# Fitting a helical minibinder to an ArsR family regulator

The site on this target, an ArsR family transcriptional regulator from Mycobacteriales, poses a problem of mixed chemistry. Its helices present leucines, valines, alanines and aromatic rings alongside both acidic and basic side chains. A binder has to cover the greasy surface while leaving each nearby charge with either water or a suitable partner.

Target sequence: MSGREELLDLADRWAGLFKLLGDPTRLRLLAVMHHRAPGTATVTDLAEATGVRVATASAALRAMEAAGVVSGERVGREVRYTLDNSRIHDVLHHVGFSHDSYSHESLD

The binder is an 80-residue miniprotein that meets this site with two helices.

Starting sequence: SPSLEGLSFEEKAITILARGFLYYLEKSNELRRSVAAAVANGDIDDDPDEVDAILDERLDEIAEELEEIVEAAFNDLLDQ

Backbone model:
């Protein structure tokens, strides 16, 4: 599937993804994950960073995993989540940087 | 911020999706505040299940509107 075909497919699904990703709790979880190294954030870490209960964060992460936005990996007793959908990552990057006029120094 | 001029198809498509998402977030936040005010005014029953149903229906309507806008923007992009 070409990059053009992938983006057209995403556009077709975008309304459902808007609703899924636009939830305030889910958006905060994604923002924290966006700024973390891949595979480093546990459910507990994400719950603490967003101020929600672990059960709430866990349910939100599983919903986003089922939709292909994030992936969870079991490491021992913990599950660690990564924002690994490159197209959605690119969209969220644009959203997160819409107010920035700085060099890349301040971000990495 | 740069214009879309000179951007690749992929960059333009991502920008269209991102602008749509930002608009959705603005509309959904506005809706949530409006529903909260209506509950406080007694115009909507203070019942979590009823409030959630109203939000879900109205958020679906916003998402459908934006789907049409995004589709139109993509059609314009494909015609270039």
């Amino acid at each position: 599937m070409s990059g053009r075909e992938e983006l057209l497919d995403l556009a077709d699904r975008w309304a459902g993804l808007f609703k899924l990703l636009g939830d305030p709790t889910r958006l905060r979880l994604l923002a924290v994950m966006h700024h973390r190294a891949p595979g480093t954030a546990t459910v507990t870490d994400l719950a603490e960073a967003t101020g929600v209960r672990v059960a709430t964060a866990s349910a939100a992460l599983r919903a986003m995993e089922a939709a292909g936005v994030v992936s969870g990996e079991r490491v021992g007793r913990e599950v660690r989540y990564t924002l690994d959908n490159s197209r959605i990552h690119d969209v969220l990057h644009h959203v997160g940087f819409s107010h920035d006029s700085y060099s890349h120094e301040s971000l990495d | 911020s740069p214009s879309l001029e000179g951007l690749s198809f992929e960059e333009k498509a991502i920008t269209i999706l991102a602008r749509g998402f930002l608009y959705y977030l603005e509309k959904s936040n506005e809706l949530r505040r409006s529903v909260a005010a209506a509950v406080a005014n007694g115009d909507i029953d203070d019942d979590p299940d009823e409030v959630d149903a109203i939000l879900d229906e109205r958020l679906d309507e916003i998402a459908e509107e934006l789907e049409e806008i995004v589709e139109a923007a993509f059609n314009d992009l494909l015609d270039q």

Each mutant is made from the best design so far and compared with it, and every swap is in the binder. All the structures and binding effects described here are predicted by computer; none has been measured.

## 1. Y24->Q and A63->I

This mutant ranks far worse than the starting design. Y24 on binder helix 1 lies against target F18 and K19, while A63 on helix 2 only grazes target A15. Glutamine gives up the aromatic face, and isoleucine may crowd a tight space. The mutant has no reliable binding pose, so both explanations are inferences.

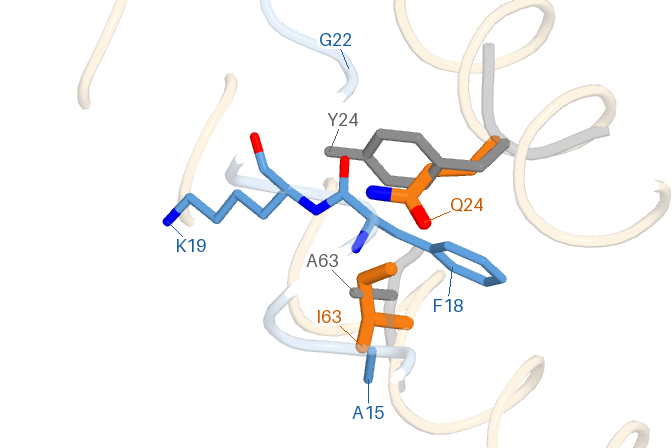
Y24->Q and A63->I overlaid on the earlier pose, with old side chains in gray, new ones in orange and target A15, F18, K19 and G22 in blue. Here and below, any dashes link polar atoms that lie close in one sampled model; a bond that most other predictions lack is treated as absent in the text.

## 2. A18->I and D60->Q

Together, these swaps are expected to reduce affinity sharply. Binder A18 sits against target H94, and binder D60 forms a salt bridge with target K19. The mutant cannot be placed with confidence, but a branched isoleucine may not fit where alanine does, and neutral glutamine cannot preserve a charge pair.

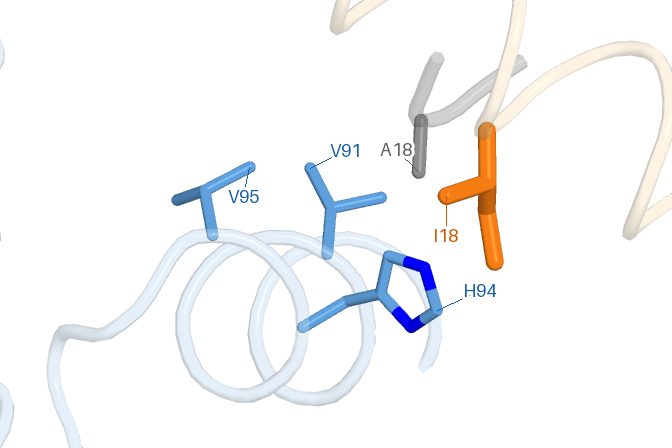
A18->I beside target V91, H94 and V95.

## 3. F9->E and V70->Q

The pair is predicted to destabilize the complex greatly. Binder F9 rests on target R4 and L7, and binder V70 brushes target W14 and F18. Both swaps put polar groups near nonpolar surface, where shedding water is probably costly. Glutamate could in principle pair with target R4, but no dependable pose emerges to support that.

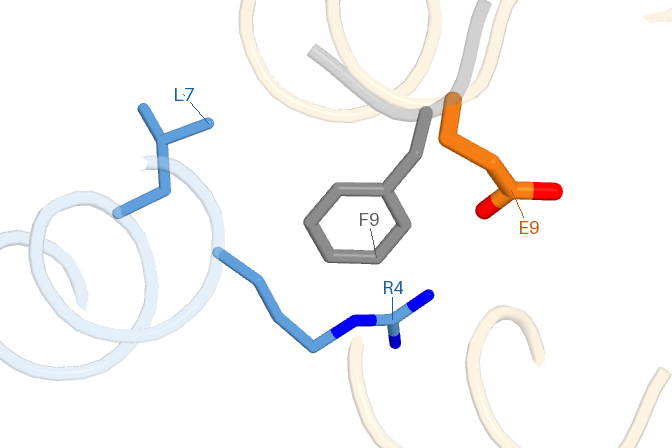
F9->E overlaid on the earlier pose, near target R4 and L7.

## 4. A18->L and L25->A

This mutant is expected to be a much weaker binder. On helix 1, A18 meets target H94 and L25 covers target G22 and L27. The new geometry is uncertain, but leucine may overfill the first spot, while alanine is probably too short to reach across the second.

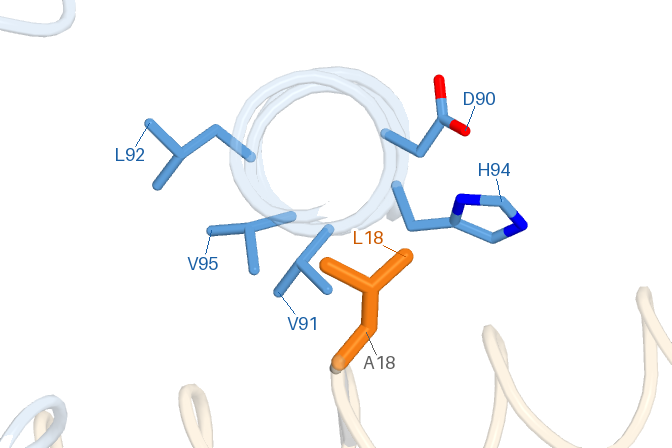
A18->L overlaid on the earlier pose, with target D90, V91, L92, H94 and V95.

## 5. L25->N and E67->L

These swaps are predicted to be very harmful. Asparagine puts a polar amide where binder L25 covers target G22 and L27, and leucine replaces a helix 2 glutamate that lies on target A15. No convincing pose results. A second setback involving L25 suggests that its nonpolar contact matters, although neither mutant changes it alone.

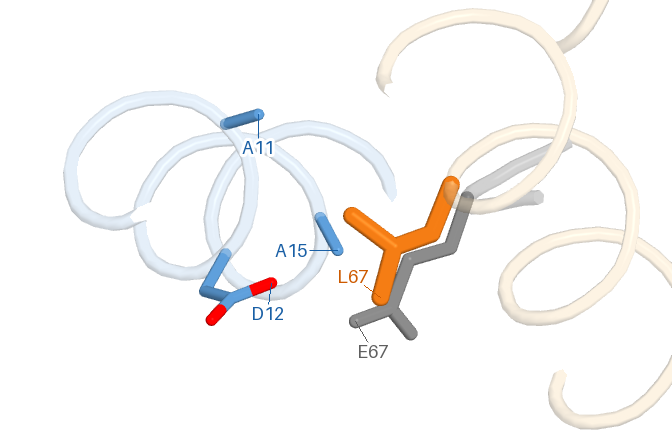
E67->L near target A11, D12 and A15.

## 6. L17->Y and D60->W

With these two aromatic residues, the design ranks far worse. Binder L17 nestles among target L10, A11, W14 and V91, a nonpolar recess that may have no room for tyrosine and its hydroxyl. Tryptophan at binder position 60 also forfeits the salt bridge to target K19. Where the rings would settle is unresolved.

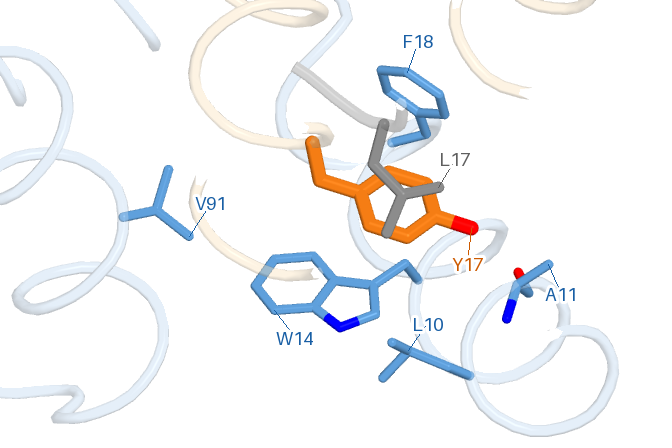
L17->Y among target L10, A11, W14, F18 and V91.

## 7. G20->I and D60->R

A large loss of affinity is expected from this pair. Binder G20 lies just within reach of target F18, so isoleucine could intrude there. Arginine reverses the charge that binder D60 offers to target K19, plausibly turning attraction into repulsion. Without a trustworthy pose, neither effect can be confirmed.

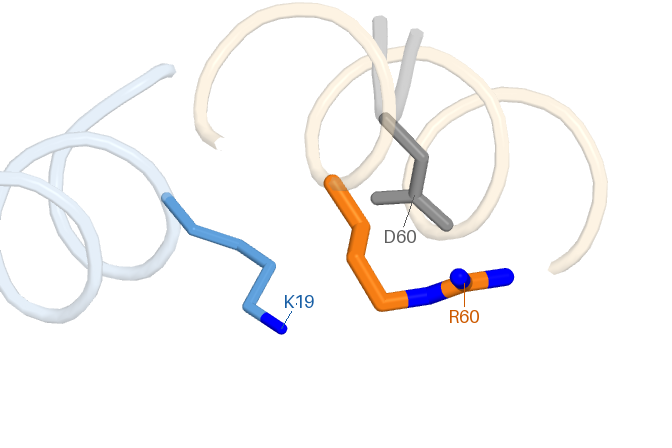
D60->R with target K19.

## 8. F21->L and Y24->V

This combination is predicted to destabilize the complex severely. Binder F21 spreads over target W14, F18, L21, G22, L27 and L92, and binder Y24 adjoins it on target F18 and K19. Shrinking both rings at once may strip too much surface from the middle of the interface, and the model finds no clear placement.

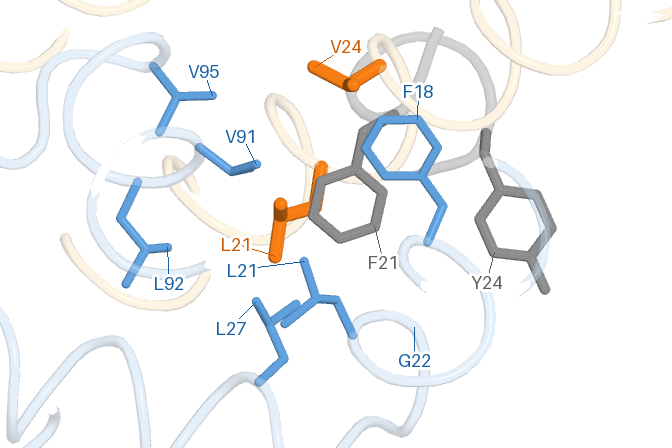
F21->L and Y24->V with target F18, L21, G22, L27, V91, L92 and V95.

## 9. E67->K and E71->R

This mutant ranks far better than the starting design. On helix 2, E67 touches target A15 and E71 has no lasting target contact. After the swaps, K67 lies against target D12 as well as A15, while R71 rests on target L8 and forms a salt bridge with D12. Replacing two negative charges with positive ones near an aspartate probably explains the gain, though the credit cannot be divided.

Elsewhere, binder V70 gains contact with target A11, binder F74 reaches target L7, and binder N75 hydrogen bonds to target R4. On helix 1, F9 leaves target R4, and E10 and A13 leave target L7. Both swaps are carried forward.

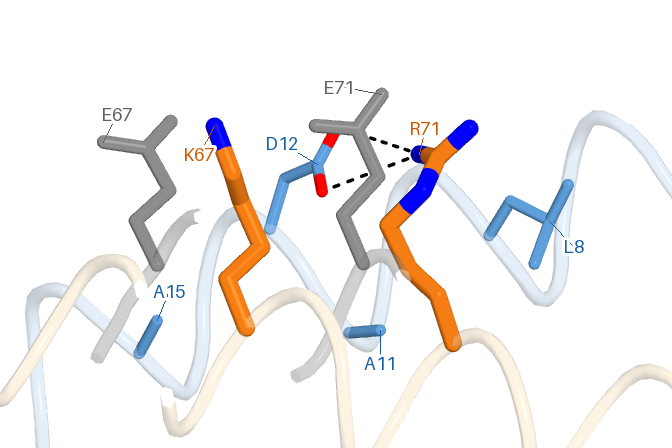
E67->K and E71->R beside target L8, A11, D12 and A15.

## 10. I14->T and F21->L

These swaps are expected to enhance affinity over mutant 9. Binder I14 lies on target V91 and H94, whereas T14 meets target D90 and V91 and hydrogen bonds to R87. A small polar side chain may suit this charged edge. At binder position 21, leucine keeps target F18 and L21 but gives up G22, L27, L92 and V95, so the gain may come despite that swap.

Binder L17, A18 and V70 also pick up target R87, V91 and F18, respectively, while binder R32 loses target P24. With both swaps kept, this becomes the best design so far.

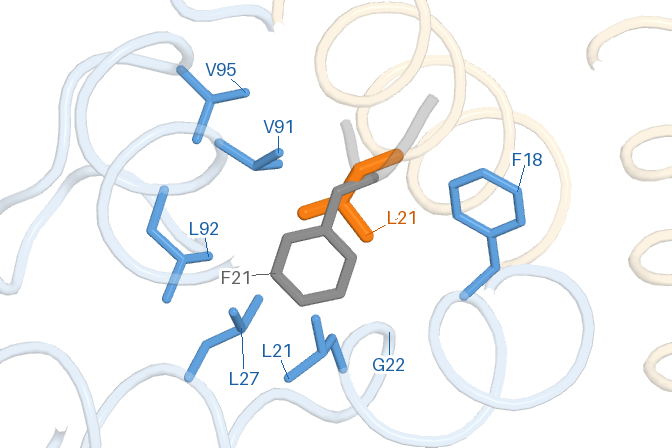
F21->L facing target F18, L21, G22, L27, V91, L92 and V95.

## 11. Y24->D and L66->F

Compared with mutant 10, this is expected to be a far weaker binder. Binder Y24 covers target F18, K19 and G22, and binder L66 meets the same F18 from helix 2. Aspartate might attract the lysine, but it removes a ring and puts charge beside nonpolar surface, while phenylalanine may crowd that patch. The mutant's pose is too uncertain to tell.

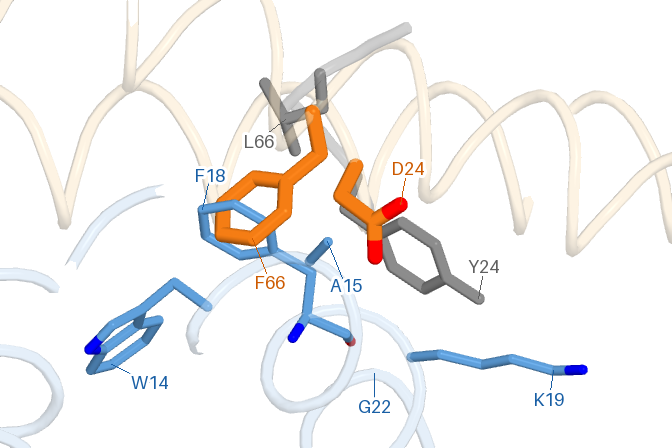
Y24->D and L66->F overlaid on the earlier pose, with target W14, A15, F18, K19 and G22.

## 12. D60->F and K67->A

The two swaps are predicted to be highly harmful. Binder D60 pairs with target K19, and binder K67 lies along target D12 and A15. Each swap removes a charge that complements its neighbor on the target, a plausible reason why no well-defined complex is found.

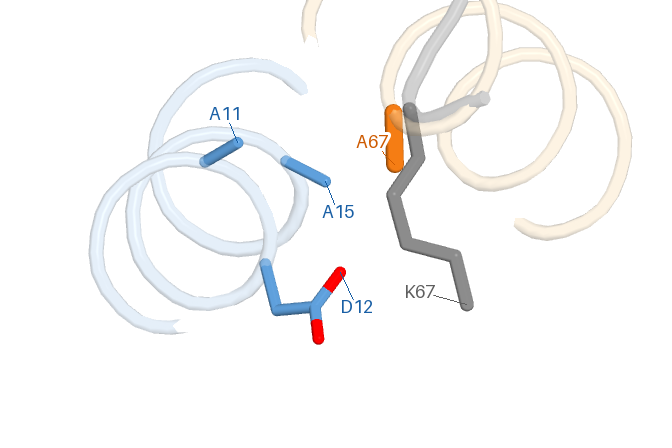
K67->A near target A11, D12 and A15.

## 13. Y24->F and A63->L

This mutant ranks far worse than the best design so far. Binder F24 retains tyrosine's contacts with target F18, K19 and G22. Binder L63 reaches target F18 and K19, where alanine merely skims A15. The contacts do not explain the result: the lost hydroxyl may matter, or the larger leucine may strain the fit.

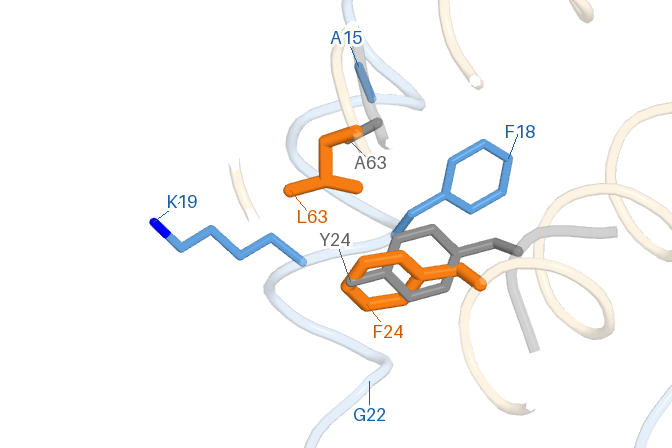
Y24->F and A63->L with target A15, F18, K19 and G22.

## 14. E10->F and L25->E

Affinity is expected to fall steeply with these swaps. Phenylalanine cannot maintain the salt bridge from binder E10 to target R87, and glutamate brings a charge to where binder L25 covers target G22 and L27. No pose is reliable, but each position appears to receive chemistry at odds with its surroundings.

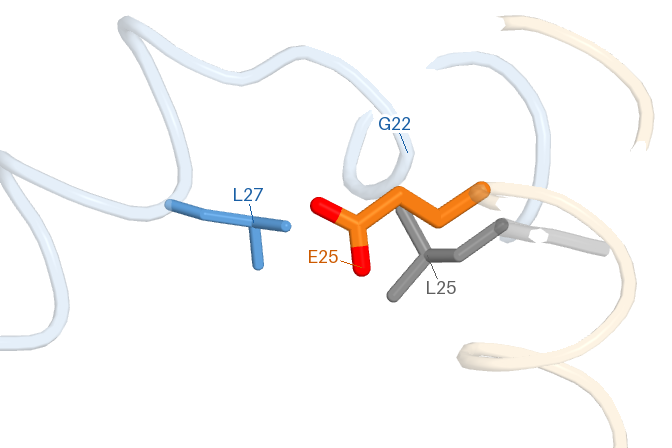
L25->E beside target G22 and L27.

## 15. V39->D and R71->Q

This pair is predicted to destabilize the complex substantially. Binder R71 lies on target L8 and forms a salt bridge with D12, whereas Q71 touches target A11 and offers D12 only a hydrogen bond. Binder A18 also loses target V91. The missing charge pair is a likely cause. Binder position 39 has no persistent target contact in either form, but aspartate there could unsettle helix 1.

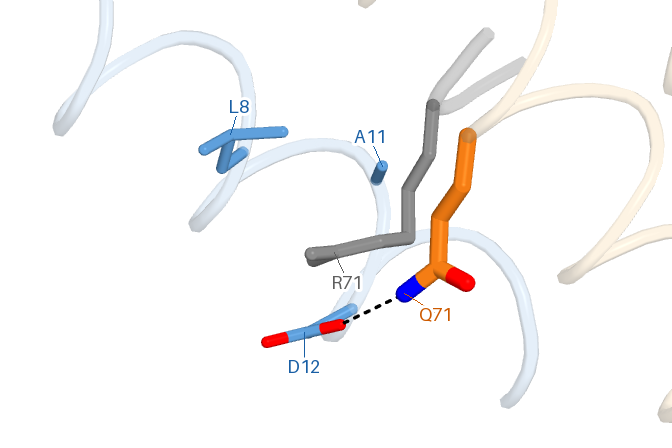
R71->Q with target L8, A11 and D12.

## 16. A18->K and L66->I

The resulting design ranks far worse, so mutant 10 remains the best so far. Binder A18 fits against target V91 and H94, and binder L66 against target F18. Although the mutant cannot be positioned reliably, lysine joins isoleucine and leucine in suggesting that position 18 has little spare room. Each came with a second swap, and here isoleucine's different branching could contribute.

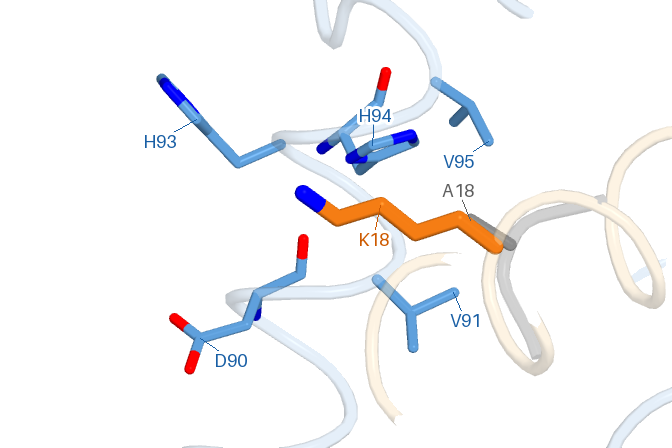
A18->K overlaid on the earlier pose, with target D90, V91, H93, H94 and V95.

## 17. L21->F and L66->T

These swaps are predicted to be helpful relative to mutant 10, and both are kept. Leucine at binder position 21 touches only target F18 and L21, while phenylalanine extends to target G22, L27, V91, L92 and V95 as well. Binder T66 meets target F18, as leucine does. Binder R32 regains target P24, and binder L59 reaches target K19. Fuller packing by the ring is the likeliest explanation, though the effect of threonine is not isolated.

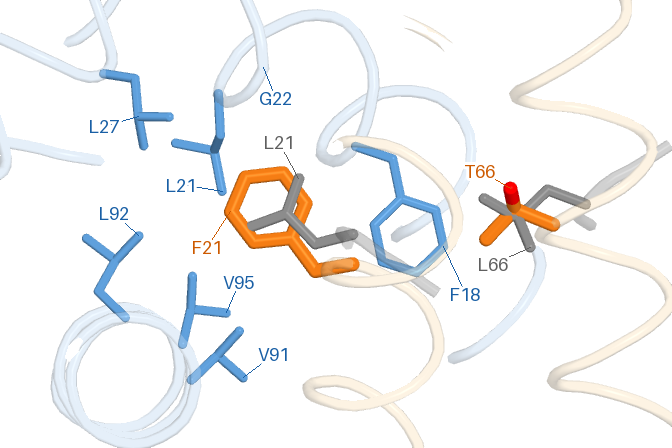
L21->F and L66->T with target F18, L21, G22, L27, V91, L92 and V95.

## What this target wants from a binder

Mutant 17 is the best design overall and ranks far better than the start, with a confidently predicted interface. Its net changes are I14->T, L66->T, E67->K and E71->R.

Final sequence: SPSLEGLSFEEKATTILARGFLYYLEKSNELRRSVAAAVANGDIDDDPDEVDAILDERLDEIAEETKEIVRAAFNDLLDQ

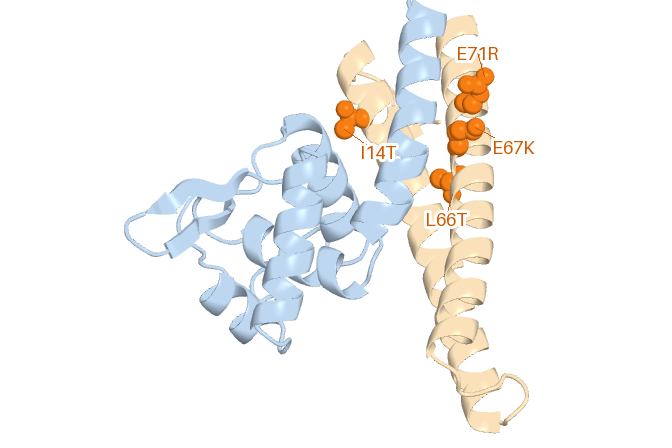
The whole final complex, with the target in pale blue, the binder in pale orange and the side chains that differ from the start as orange spheres.

The predictions favor a largely nonpolar center on binder helix 1: L17 against target L10 and W14, a small A18 against target V91 and H94, Y24 over target F18 and K19, and L25 on target L27. Phenylalanine at binder position 21 covers the hydrophobic patch broadly, although leucine is tolerated in one combination. From helix 2, V70, F74 and L78 extend the nonpolar cover.

Around that center, the predictions favor complementary polar groups. Binder K67 and R71 face target D12, binder D56 and D60 pair with target K19, binder E10 and T14 engage target R87, and binder N75 and D79 meet target R4. The largest predicted gain comes with the positive pair near target D12.

Because the swaps come in pairs, advice on any single position remains an inference. On that basis, the predictions disfavor extra bulk at binder positions 17, 18, 20 and 63, replacement of Y24, short or polar side chains at 25, and loss of the matching charges at 10, 60, 67 and 71.